# Substitutions in a minibinder against a DUF433 domain-containing protein

The starting design was an 89-residue helical minibinder set against a DUF433 domain-containing protein from Candidatus Lokiarchaeota archaeon.

Target sequence: MSDLIESNPEILGGKPVIKGTRIPVALIYELVGLNYAIDEIQKEYPHLDRQILLKVIELGNDALKNLSQVNLDNILSKEVQ

Starting design: EEEEEELLEALAKIIRKLIIVIQKLKSEAKKNPKIKKIVKRAFFAIPFIALEIKIVPESMDEEQKEKYLKEQKKELEELLKELEKLLEQ

Modelled complex:
Amino acid sequence: MSDLIESNPEILGGKPVIKGTRIPVALIYELVGLNYAIDEIQKEYPHLDRQILLKVIELGNDALKNLSQVNLDNILSKEVQ
Amino acid sequence: EEEEEELLEALAKIIRKLIIVIQKLKSEAKKNPKIKKIVKRAFFAIPFIALEIKIVPESMDEEQKEKYLKEQKKELEELLKELEKLLEQ
């Protein structure tokens, strides 16, 4: 478990949140997937600076590599010919 | 015991299928903004679900873990079906 993300059964049924907040990690990924700019996200959630947002994305990419051995950037490299 | 490992392997296989379908949708996403939006949301949903699978079960017993992983498998299967429908268009 990183210093940034926590899972507490009493908060959102254990869904990951930013530590010290009730902000679900799912919201970050949803907003990024909807093309929200980092500045737009920070307006609504001032505790989520650029470094936090980038680290959360990095953690998800690392978890993906560990679970499935898929690296999203690496897949693009392997298929380029 | 071994059931958790089997579910994790099934999840990994579904994720690999999702990535293949996303790659196949690349040209259509470039042409169609609706497809581009769906593909981008799927692209970011995959690493988030992987992160949940790493974190959420740590506080669960074996029965809870199995139920949780089966629910995540269903969620990924539904996403795969959605993306496969886009290939048929």

The binder's first helix leaned on target L64, L67, S68, V70 and L72. Its second helix supplied most of the interface, laying F44, P47, F48, A50 and L51 across a largely nonpolar surface formed by the target helices around Y29 and G60. All structures and binding effects described here were computed, not observed.

## F to Y at position 44

The first design changed F to Y at position 44, and its predicted binding was on par with that of the starting design. The second-helix phenylalanine had rested against target Y29, V32 and G33. Tyrosine kept V32 and G33 but exchanged Y29 for L76, suggesting that either aromatic ring could cover this patch.

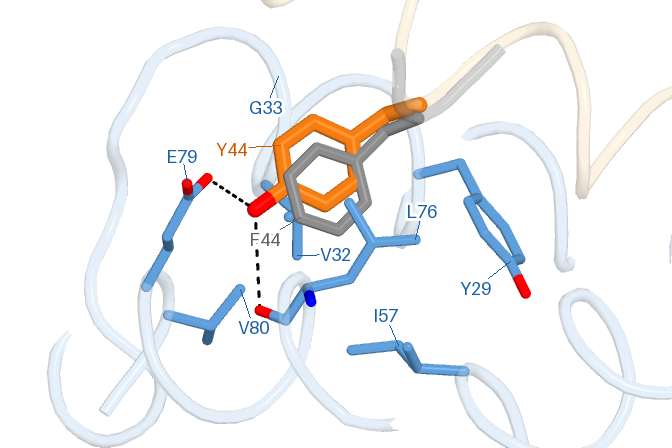
F to Y at position 44 near target Y29, V32, G33 and L76, with the old side chain gray, the new one orange and target residues blue. The close-ups each come from a single predicted structure, whose polar contacts are dashed; some don't hold up in repeat predictions, and the text doesn't count them.

## L to F at position 51

Checked computationally, L to F at position 51 looked like a large downgrade. Leucine had fitted against target L59, G60 and A63, whereas the variant could not be placed reliably on the target. A rigid ring may suit this spot poorly, although no contacts were available to show why.

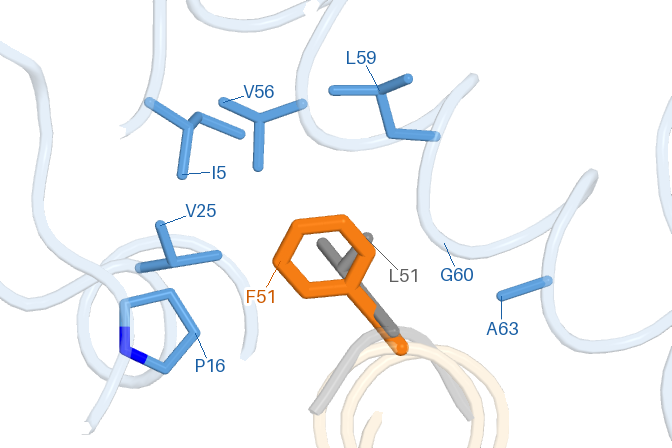
L to F at position 51, with target residues including L59, G60 and A63.

## K to R at position 40

With K to R at position 40, the modelled complex seemed more tightly bound. Lysine had touched and hydrogen-bonded to target N35. Arginine kept that bond, added hydrogen bonds to the backbone of V32 and G33, and formed a salt bridge with E79. Its guanidinium group can donate hydrogen bonds in several directions, which probably suited these neighbouring acceptors. This design became the current lead.

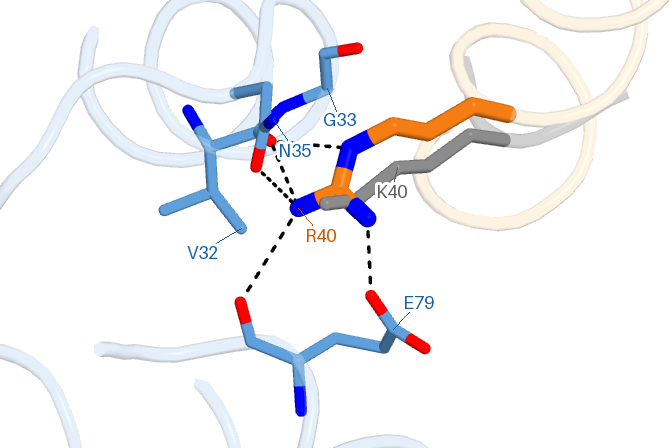
K to R at position 40, with target V32, G33, N35 and E79.

## K to A at position 36

For K to A at position 36, the predicted outcome was no change in affinity. Neither side chain at this second-helix position made lasting contact with the target, and the lysine was retained.

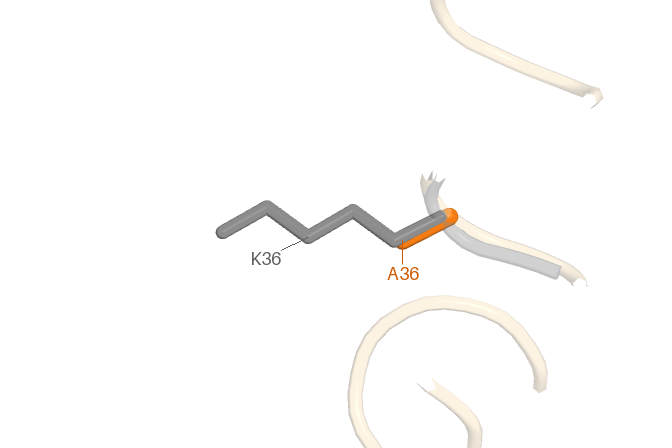
K to A at position 36, with no target residue close enough to be drawn.

## F to V at position 43

The complex bearing F to V at position 43 was predicted to be about as tight as the current lead's. Phenylalanine had reached target L72, I75 and L76, and the smaller valine kept I75 and L76. Binder I19 picked up L72, perhaps compensating, while binder K54 lost target A63. The substitution was not kept.

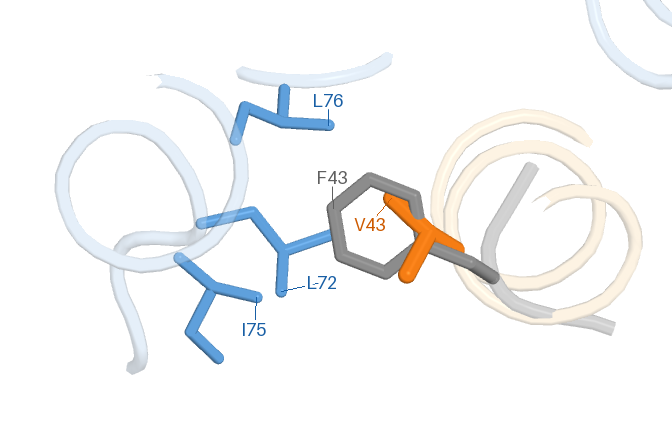
F to V at position 43, with target L72, I75 and L76.

## E to A at position 5

The next design changed E to A at position 5, and its computed binding matched that of the current lead. Neither residue, early in the first helix, engaged the target steadily, so the glutamate's charge appeared unimportant. The lead stood.

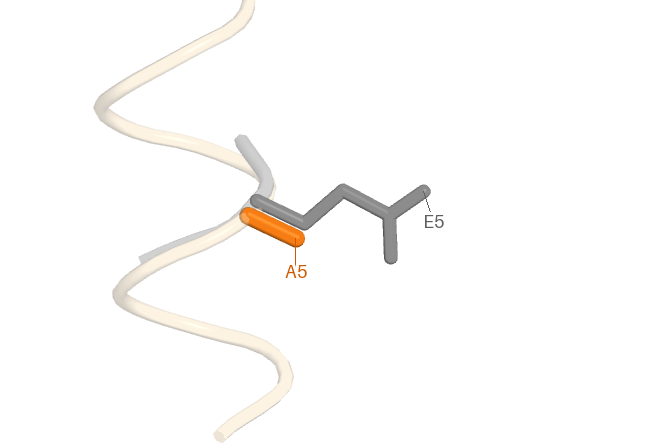
E to A at position 5, where no target residue lies near enough to appear.

## F to Y at position 48

In the calculations, F to Y at position 48 looked like an upgrade. Both rings lay against target V25, A26 and Y29. Nearby, binder E52 shifted from target P16 to K15 and binder V56 also met K15, while binder K54 lost target A63. The hydroxyl may have favored a slightly different seating of the helix, but no hydrogen bond appeared to explain the gain. This design became the current lead.

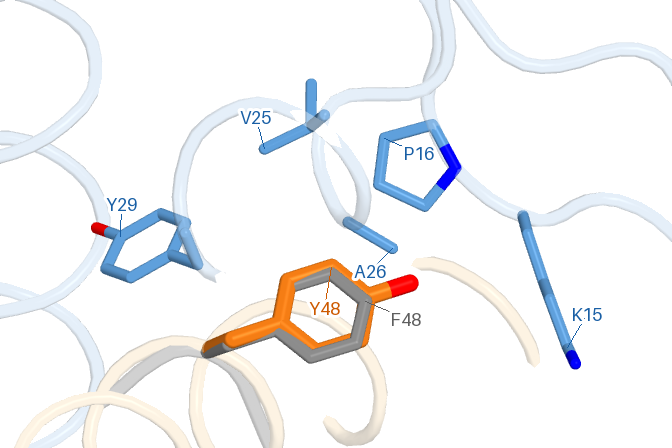
F to Y at position 48, with target K15, P16, V25, A26 and Y29.

## I to V at position 19

With I to V at position 19, the modelled complex seemed just as tightly bound. Both branched side chains touched target V70 from the first helix, so isoleucine's extra carbon apparently added little. The lead was unchanged.

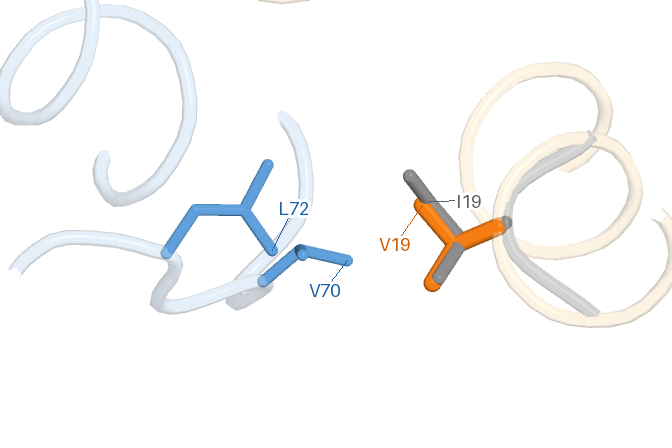
I to V at position 19, with target V70 and L72.

## F to I at position 44 and Y to F at position 48

For F to I at position 44 together with Y to F at position 48, the prediction was a large loss of affinity. Isoleucine kept target Y29, V32 and G33 but did not reach L76 and E79, as the ring had in the current lead. F48 retained the tyrosine's partners. Elsewhere, binder R41 lost target L34, binder F43 lost L76, and binder E52 returned from K15 to P16.

Undoing the favorable tyrosine plausibly contributed, as might the shorter reach at position 44, but the paired design could not divide the cost. Both substitutions were discarded.

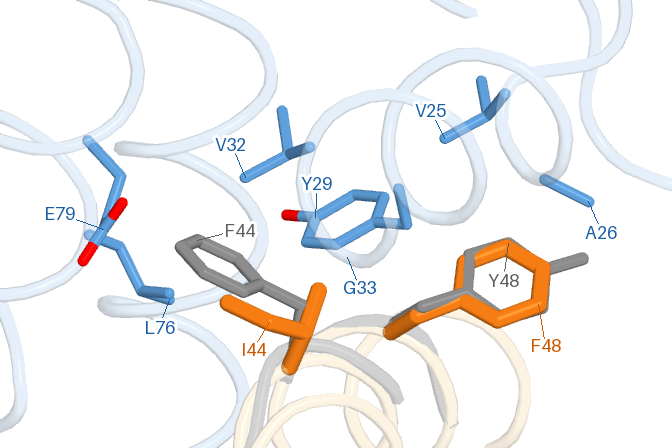
F to I at position 44 and Y to F at position 48, with target residues including A26, Y29, V32 and L76.

## K to D at position 37 and E to M at position 58

The complex carrying K to D at position 37 and E to M at position 58 was expected to be no different in strength from the current lead's. Position 37 stayed clear of the target with either charge. Glutamate 58 had had no steady partner, and methionine only grazed target M1, probably burying too little surface to matter. Neither was kept.

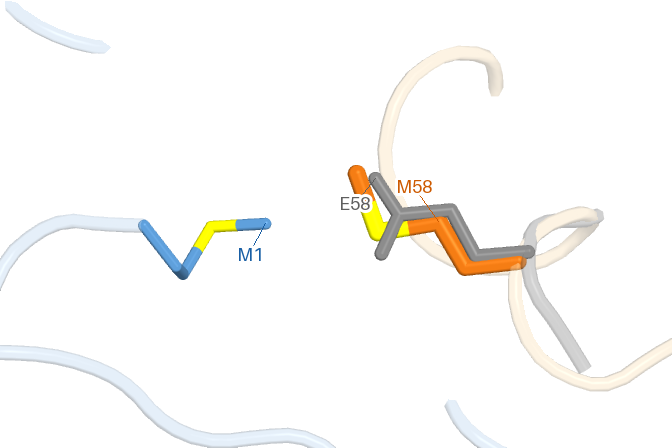
E to M at position 58, with target M1.

## A to G at position 12 and K to R at position 37

A design combining A to G at position 12 with K to R at position 37 had predicted binding level with the current lead's. Alanine had rested on target S68, whereas glycine, lacking the methyl group, only brushed L67 and S68. Position 37 again found no partner, and binder I53 gained target L67. The lead remained as it was.

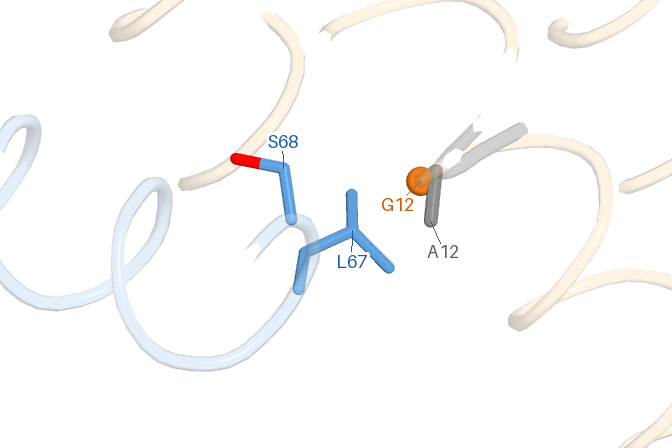
A to G at position 12, with target L67 and S68.

## E to S at position 1 and P to M at position 47

Evaluated computationally, E to S at position 1 with P to M at position 47 looked like an improvement. Neither residue at the binder's N-terminus held on to the target. Proline, in the middle of the second helix, had touched target Y29, G60 and L76. Methionine kept Y29 and G60, gave up L76 and reached N61 and L64. In the first helix, binder L8 lost target L67, and binder A12 and I15 lost S68.

A flexible nonpolar chain can fill the space over a glycine, and replacing proline restores a backbone hydrogen-bond donor to the helix. Methionine was thus the likelier contributor, although neither substitution was tested alone. Both entered the current lead.

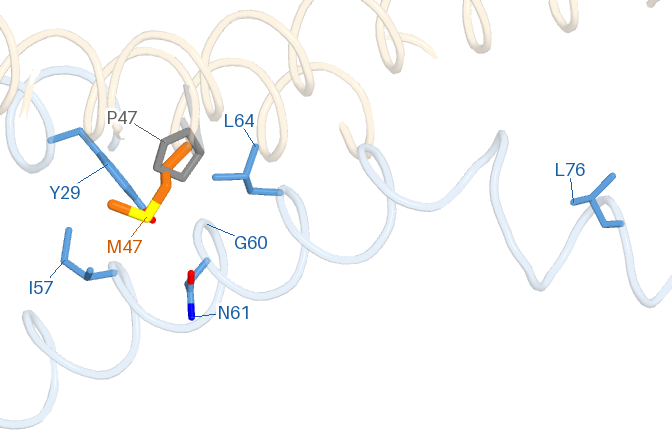
P to M at position 47, with target residues including Y29, G60, N61 and L64.

## R to K at position 41 and F to Y at position 44

With R to K at position 41 and F to Y at position 44, the modelled complex seemed as tight as before. Lysine touched target L34 just as arginine had. Tyrosine preserved the ring's contacts with target Y29, V32, G33 and I57 and added V80, without evident benefit. Neither was carried forward.

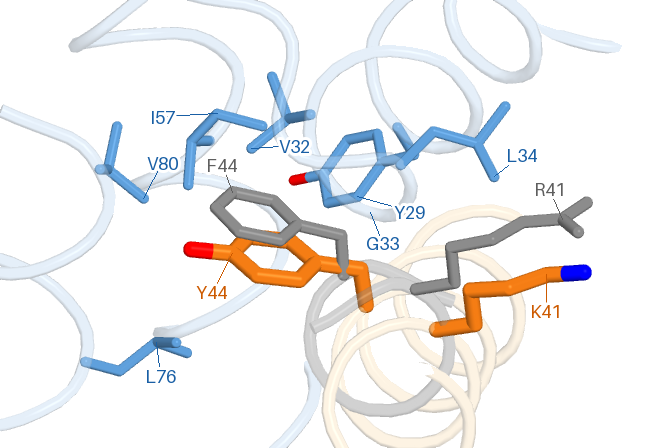
R to K at position 41 and F to Y at position 44, with target residues including Y29, V32, L34 and V80.

## L to F at position 51

For L to F at position 51, now made in the current lead, the predicted outcome was a loss of affinity. The ring kept target L59 and G60, lost A63 and extended toward I5, P16 and V25, while binder F43 gained target L72. Wider contact did not mean a better fit. As phenylalanine had fared badly in both backgrounds, leucine's shape probably matched this site better, and it stayed.

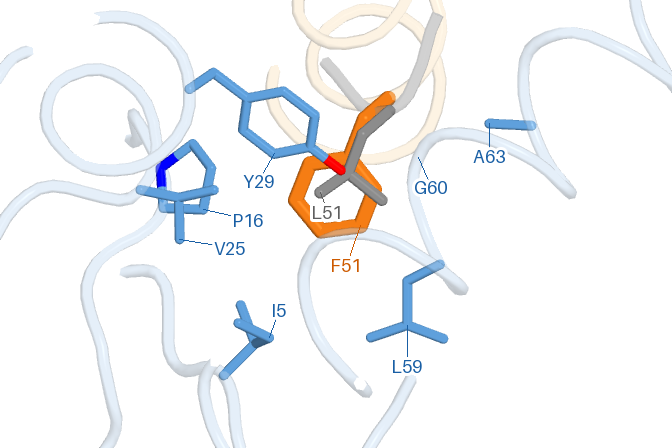
L to F at position 51, with target residues including I5, P16, V25, L59 and A63.

## I to V at position 15

The complex bearing I to V at position 15 was predicted to be about as tight as the current lead's. Isoleucine had nestled against target L64 and L67, while valine only skimmed these and S68. Binder F44 also lost target I57. Close packing at this first-helix position seemed dispensable, but with no gain the lead stood.

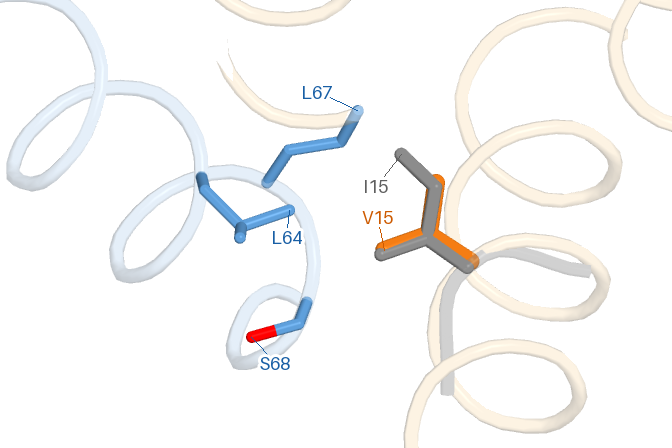
I to V at position 15, with target L64, L67 and S68.

## Y to F at position 48

This design changed only Y to F at position 48, and its computed binding was weaker than the current lead's. Phenylalanine kept target V25, A26 and Y29 and added P16. Binder E52 again slipped from target K15 to P16, binder I55 lost P16 and binder F44 lost I57, although binder R41 gained G33 and binder L51 gained Y29. The E52 contact with K15 had followed the tyrosine in every comparison, supporting the inference that the hydroxyl influenced how the helix sat. Tyrosine was retained.

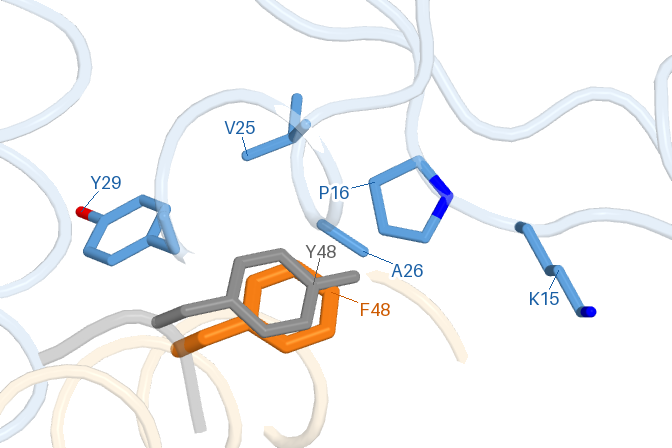
Y to F at position 48, with target K15, P16, V25, A26 and Y29.

## The final design and what the target favors

The best design carried E to S at position 1, K to R at position 40, P to M at position 47 and F to Y at position 48. It was predicted to bind far better than the starting design, with a confidently modelled interface.

Final design: SEEEEELLEALAKIIRKLIIVIQKLKSEAKKNPKIKKIVRRAFFAIMYIALEIKIVPESMDEEQKEKYLKEQKKELEELLKELEKLLEQ

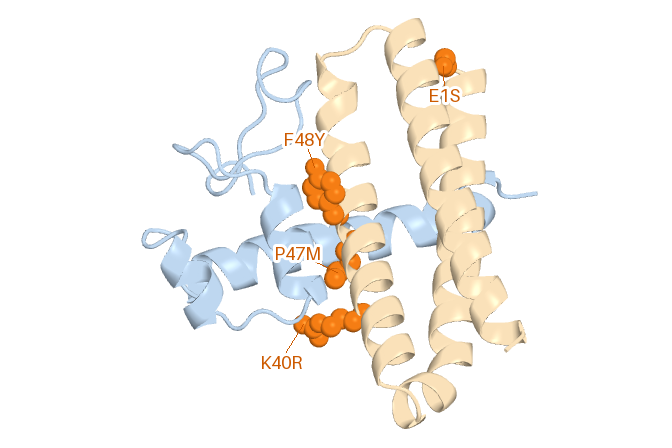
The final complex, with the target pale blue, the binder pale orange and side chains that differ from the start as orange spheres.

The predictions favored an interface carried by the binder's second helix. Position 40 preferred arginine, whose hydrogen bond to the target V32 backbone persisted in the final design, although the E79 salt bridge did not. Position 44 accepted either phenylalanine or tyrosine over target V32 and G33. Methionine at 47, tested only alongside serine at 1, suited the surface around target Y29, G60 and L64. Position 48 preferred tyrosine against target V25, A26 and Y29, and position 51 preferred leucine against L59, G60 and A63.

The predictions argued against phenylalanine at 48 or 51 and, less certainly, isoleucine at 44. Smaller side chains were tolerated at binder positions 12, 15, 19 and 43, while changing charges away from the interface, at 5, 36 and 37, offered no expected gain.